# Substitutions in a helical minibinder against an ACB domain

A tryptophan in a surface loop is the most distinctive residue of this site on a eukaryotic ACB domain-containing protein. Beside it lie two valines and a helical surface that mixes polar, charged and nonpolar side chains.

Target sequence: MSAADFEAAVAYVRSLPKDGPVQLDNAAKLQFYSLYKQATEGDVTGSQPWAVQVEARAKWDAWNSCKGMKSEDAKAAYVQRLIEVTSQKGHPWNPA

Starting binder, 74 residues in three helices: SSEEEEAFEIALLAEKYGVKDLNDAAFILQFFRNFARKFEAAGGTEAKADEILPKVLAKAKKDAKKNEKKKKKQ

This is the structural model for those sequences.
Amino acid sequence: MSAADFEAAVAYVRSLPKDGPVQLDNAAKLQFYSLYKQATEGDVTGSQPWAVQVEARAKWDAWNSCKGMKSEDAKAAYVQRLIEVTSQKGHPWNPA
Amino acid sequence: SSEEEEAFEIALLAEKYGVKDLNDAAFILQFFRNFARKFEAAGGTEAKADEILPKVLAKAKKDAKKNEKKKKKQ
Repeated sequence: MSAADFEAAVAYVRSLPKDGPVQLDNAAKLQFYSLYKQATEGDVTGSQPWAVQVEARAKWDAWNSCKGMKSEDAKAAYVQRLIEVTSQKGHPWNPA
Repeated sequence: SSEEEEAFEIALLAEKYGVKDLNDAAFILQFFRNFARKFEAAGGTEAKADEILPKVLAKAKKDAKKNEKKKKKQ
């Protein structure tokens, strides 16, 4: 898996139309977020936010679940997950 | 955008706490933000905040329903 593949996958996810055929549920959005953070910044930093800080807590918990994953493995997981999700929805995306 | 981020947080709250009405979920989110600000100013800790979460949530849900009734009356 090349660095260009990861960058292309990230760009594809960021540019997904809100009203398009590929819709990510909240769990998928958090998974892509966590793999991106693990890939680009490594293990989670800071303390777990309060549960009343709903988005911050969900993001932190998702990132924490990737702890220990190497950057290249997180990039590969990101790309693979995008391939799976887009294929399941009948609009496949694949790296070049 | 900040509108998209707000909508995402409301949706997460609704899913996590089983709130069916997104207007109620938005009200509860604002309740949580106000609670966090006051609790932190009073010297509360993250551990204590999580411990009392069920009571905070119950109060927030009750107030959300009161707000719905007020809007229907005027």

All structures and binding outcomes described here came from computation, and none was measured. Each design was compared with the parent, meaning the best binder up to that point.

## 1. F32→V + E46→S

Binder F32, in helix 2, rested against target V52 and V54, while binder E46, in helix 3, lay against target W50. With both substituted, predicted binding was greatly reduced. S46 still met W50, but V32 reached only V52. The shorter side chain may have left V54 uncovered, although this pair alone could not assign the blame.

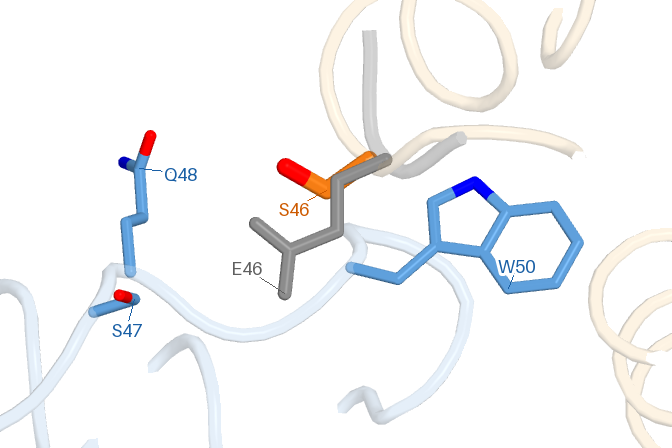
E46→S, with the old side chain in gray, the new one in orange and target S47, Q48 and W50 in blue. Only one of the repeated predictions is pictured each time, with dashes for its possible hydrogen bonds; a bond that most other predictions lack is treated as absent in the text.

## 2. L13→G

L13, in the binder's first helix, made a nonpolar contact with target V54. The glycine variant was predicted to bind far worse, and it could not be placed reliably on the target. Glycine removes the side chain and loosens helices, so both packing and shape may have suffered.

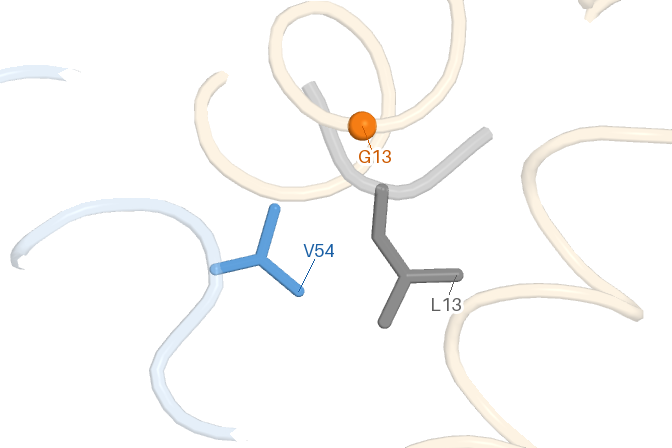
L13→G beside target V54.

## 3. E46→S

Binder E46, a neighbour of target W50, was now replaced on its own. The modelled interaction got stronger, and this design became the parent. Serine kept the W50 contact, perhaps sparing the cost of holding a carboxylate against the ring. The result also pointed to F32→V as the damaging substitution in design 1.

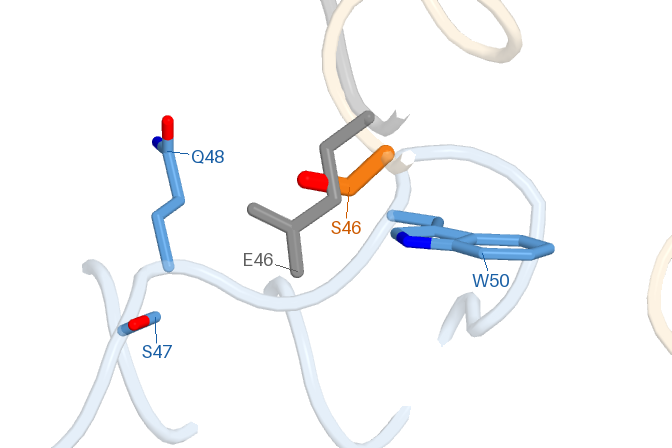
E46→S near target S47, Q48 and W50.

## 4. E9→K

Binder E9, in helix 1, lay against target V54 and E55 and hydrogen-bonded to their backbone, despite the nearby negative charge of E55. Reversing its charge was predicted to be severely damaging. K9 touched E55 without the hydrogen bonds, and other contacts shifted, with binder L12 moving from E55 to target V54 and A58. A carboxylate can accept hydrogen bonds from backbone amides and lysine cannot, which probably outweighed any charge attraction.

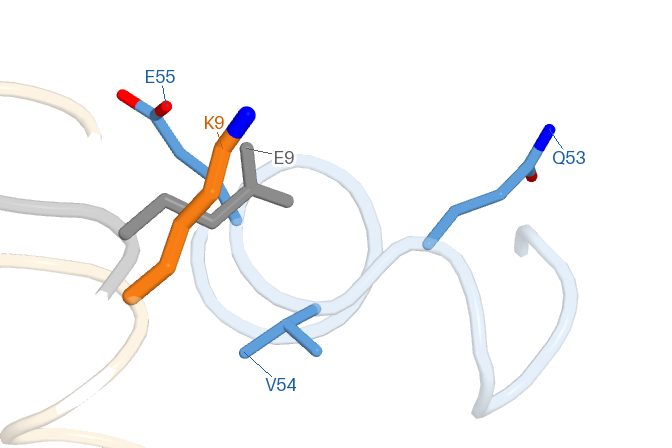
E9→K with target Q53, V54 and E55.

## 5. A36→G

The methyl group of binder A36, in helix 2, touched target W50. Predicted binding was essentially unchanged without it, and the parent kept alanine. G36 only grazed target W50 and V52, suggesting that the original contact had contributed little.

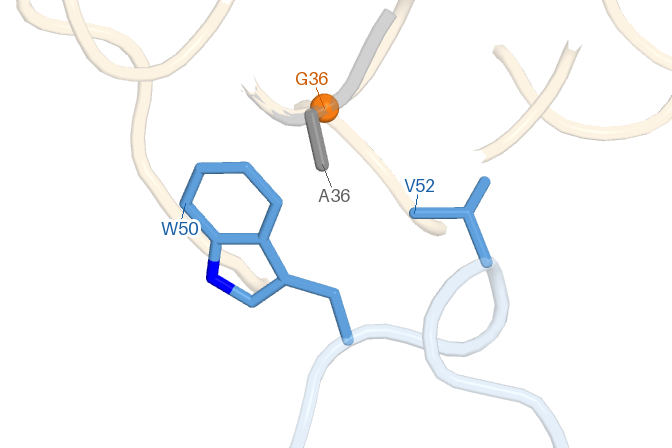
A36→G next to target W50 and V52.

## 6. E9→M

Here an uncharged methionine replaced binder E9, the partner of the target backbone at V54 and E55. The modelled interaction became much weaker. M9 rested on E55 but made neither hydrogen bond, and binder L12 lost touch with E55. Since neutral and positive replacements both fared badly, backbone bonding was the likeliest source of the glutamate's value.

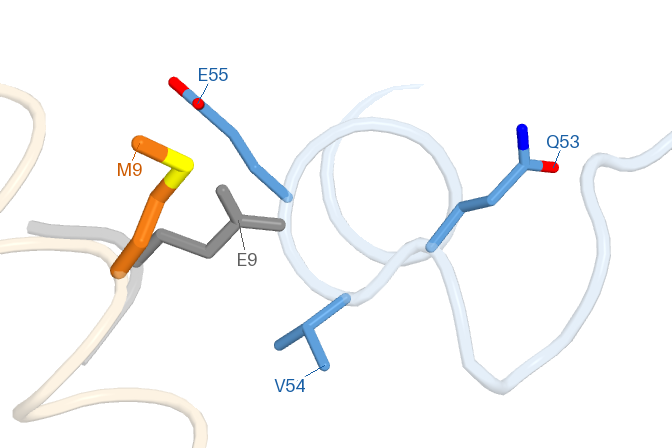
E9→M with target Q53, V54 and E55.

## 7. L13→A

Binder L13, which leaned on target V54, was shortened to alanine. This design was predicted to bind worse. A13 still touched V54, and binder L29 and D50 gained contacts with target V54 and A51, respectively. The loss was milder than with glycine, consistent with alanine preserving the helix while burying less surface than leucine.

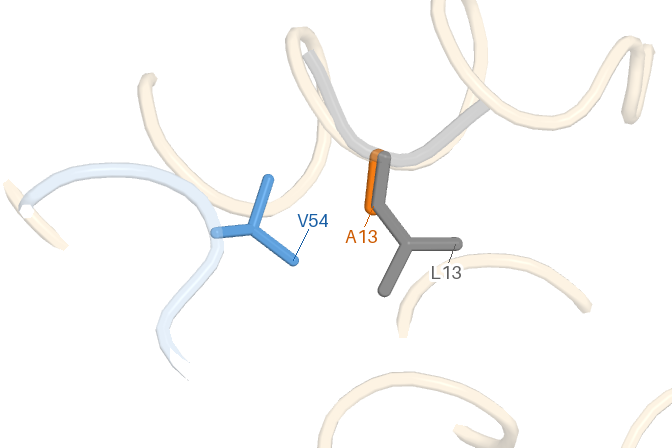
L13→A beside target V54.

## 8. F8→H

The ring of binder F8, in helix 1, nestled among target N26, K29, L30 and E55. Histidine sharply reduced predicted binding. Only the E55 contact survived, so the smaller, more polar ring was probably a poor match for L30 and the hydrocarbon portions of its neighbours.

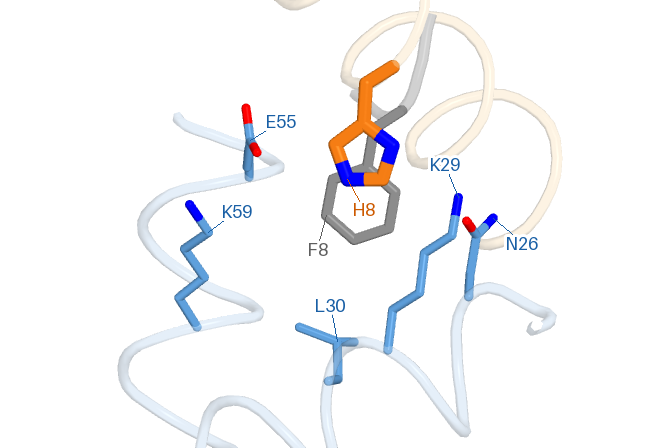
F8→H among target N26, K29, L30, E55 and K59.

## 9. L12→S + K16→G

In binder helix 1, L12 spanned target N26 and E55, while K16 just brushed target R57. Together the substitutions were predicted to be highly damaging, and no dependable bound arrangement emerged. Lost leucine packing or a helix weakened by glycine could have been responsible, but neither substitution was tested alone.

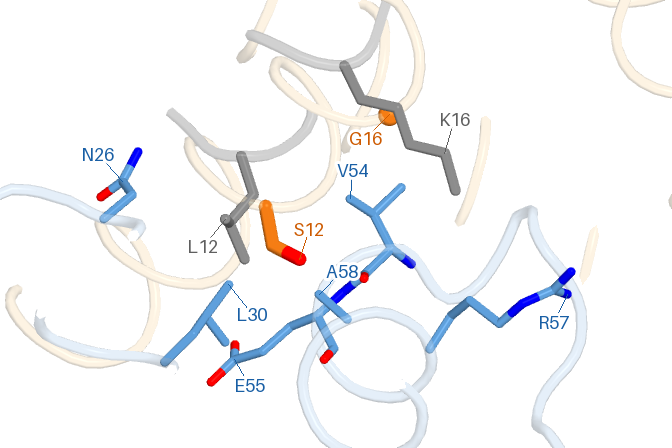
L12→S + K16→G laid onto the parent's pose, with target N26, L30, E55 and R57 among the residues drawn.

## 10. A49→L

Binder A49, in helix 3, presented a small side chain to target W50. Leucine improved predicted binding and was carried forward with S46. L49 reached target V52 as well as W50. Fuller coverage of this nonpolar loop apparently outweighed the losses elsewhere: binder F35 left V52, binder A36 left W50, and binder D50 gave up its hydrogen bond to the backbone of target A51.

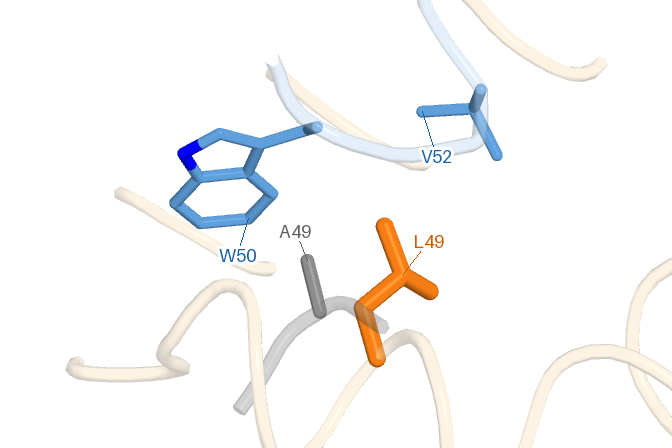
A49→L next to target W50 and V52.

## 11. F32→M

Binder F32, which bridged target V52 and V54, was exchanged for a flexible nonpolar residue. The design was predicted to bind much worse. Like valine earlier, M32 touched only V52. Binder F8 also lost target L30, and binder L49 lost V52. Hydrophobicity alone seemed insufficient, with a broad, rigid ring better suited to covering both valines.

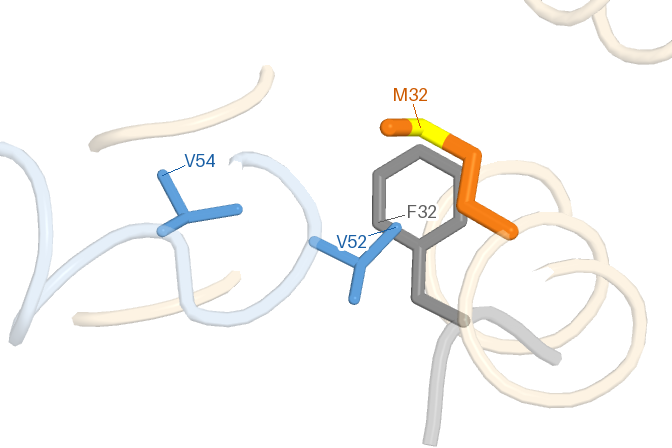
F32→M with target V52 and V54.

## 12. A11→S + E40→K

Binder A11, in helix 1, scarcely reached target N26, and binder E40, in helix 2, lay against target W50. The pair was predicted to be advantageous, and both substitutions joined the parent. The S11 hydroxyl formed a hydrogen bond to N26, while K40 stayed against W50, whose aromatic face may prefer a positive charge. Either or both could have supplied the gain.

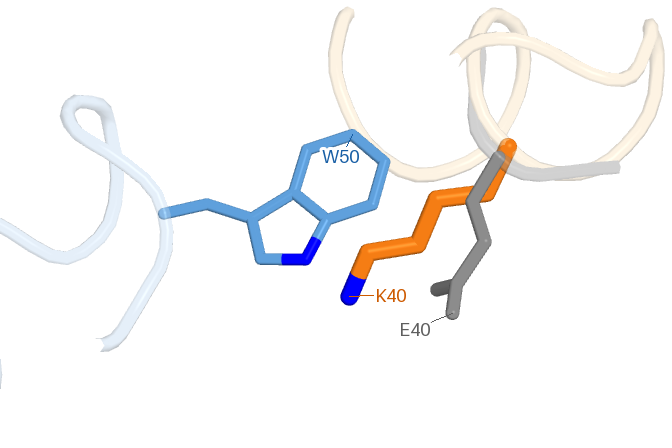
E40→K beside target W50.

## 13. G44→V

G44, in the binder loop between helices 2 and 3, made only glancing contact with target W50. With valine there, the modelled interaction got weaker. V44 was just as marginal to W50, so the contacts did not explain the result. The turn may need a backbone shape that valine adopts poorly.

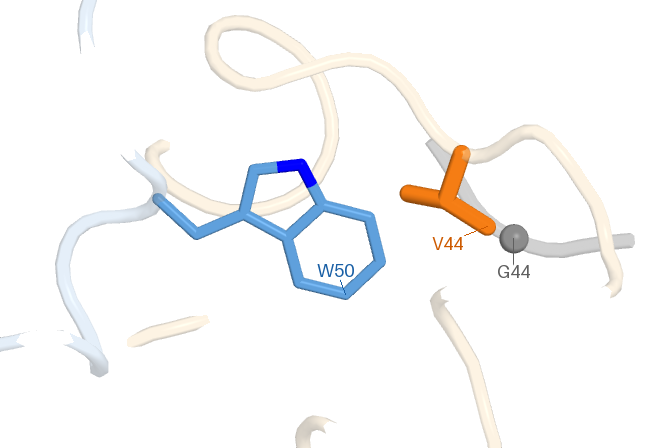
G44→V near target W50.

## 14. F8→P + F39→G

Binder F8 sat among target N26, K29, L30 and E55, and binder F39, in helix 2, pressed against target W50. Predicted binding was heavily reduced when both were replaced, and the binder's position became uncertain. Aromatic packing was removed from both ends of the site, and proline may have distorted helix 1. The share due to F39→G remained unknown.

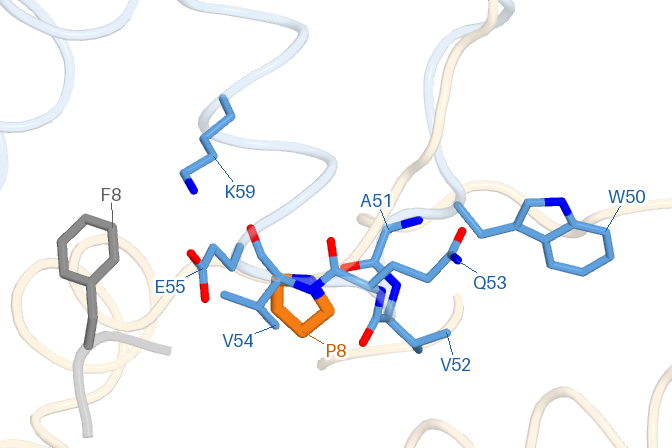
F8→P laid onto the parent's pose, with target W50 through E55 and K59.

## 15. S11→L + S46→V

Binder S11 hydrogen-bonded to target N26, and binder S46 touched target W50. The variant with nonpolar residues at both positions was predicted to bind far worse, with no trustworthy placement on the target. Leucine cannot make the serine's side-chain hydrogen bond, and either bulkier residue might have crowded the interface, but their effects could not be separated.

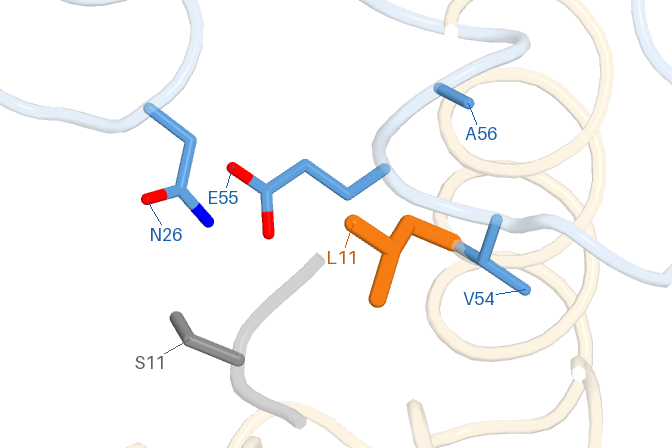
S11→L laid onto the parent's pose, with target N26, V54, E55 and A56.

## 16. K73→L

Binder K73, near the end of helix 3, had no lasting contact with the target. Leucine was predicted to be tolerated, with no clear gain, and was not kept. L73 made no steady contact either, as expected for a position away from the interface.

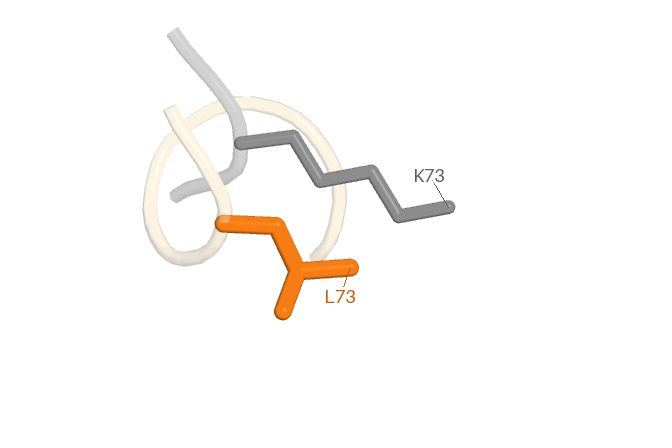
K73→L, with the parent laid onto the new pose and no target residue close enough to draw.

## The best design and what the predictions favored

Design 12 was the best overall. It carried A11→S + E40→K + E46→S + A49→L and was predicted to bind far better than the starting binder, with a confidently modelled interface.

Final sequence: SSEEEEAFEISLLAEKYGVKDLNDAAFILQFFRNFARKFKAAGGTSAKLDEILPKVLAKAKKDAKKNEKKKKKQ

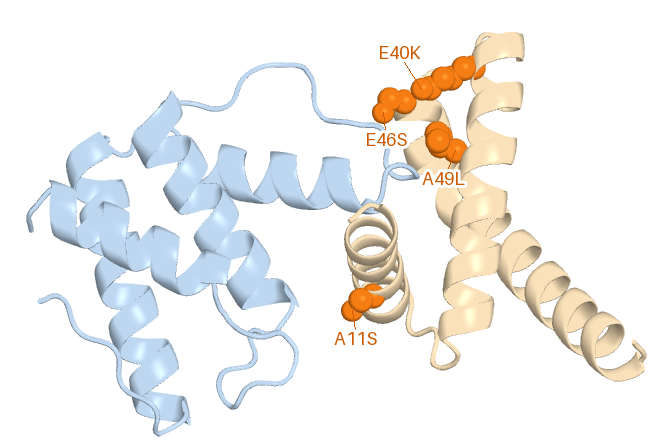
The whole final complex, with the target in pale blue, the binder in pale orange and the side chains that differ from the start as orange spheres.

At the core of the interface, the predictions favored phenylalanine at binder position 8, among target N26, K29, L30 and E55, and at position 32, across target V52 and V54. They also favored leucine at 13 against V54, and glutamate at 9 to hydrogen-bond with the backbone of V54 and E55. Binder L12 probably added useful packing, although it was only changed in a pair. Salt bridges from binder E4 to target K18 and from binder D50 to target R57 persisted untested, as did the hydrogen bond from binder E15 to target N26.

Around target W50, predicted binding benefited from a small polar serine at binder position 46 and a leucine at 49 long enough to reach V52, alongside the retained F39. A serine at 11 bonding to N26 and a lysine at 40 against W50 were favored as a pair.

The predictions argued against replacing the rings at binder positions 8 and 32, shortening L13, or putting valine in place of the loop glycine at 44. They also warned against removing E9 merely because a like charge lay nearby, since its hydrogen bonds to the target backbone appeared to matter more.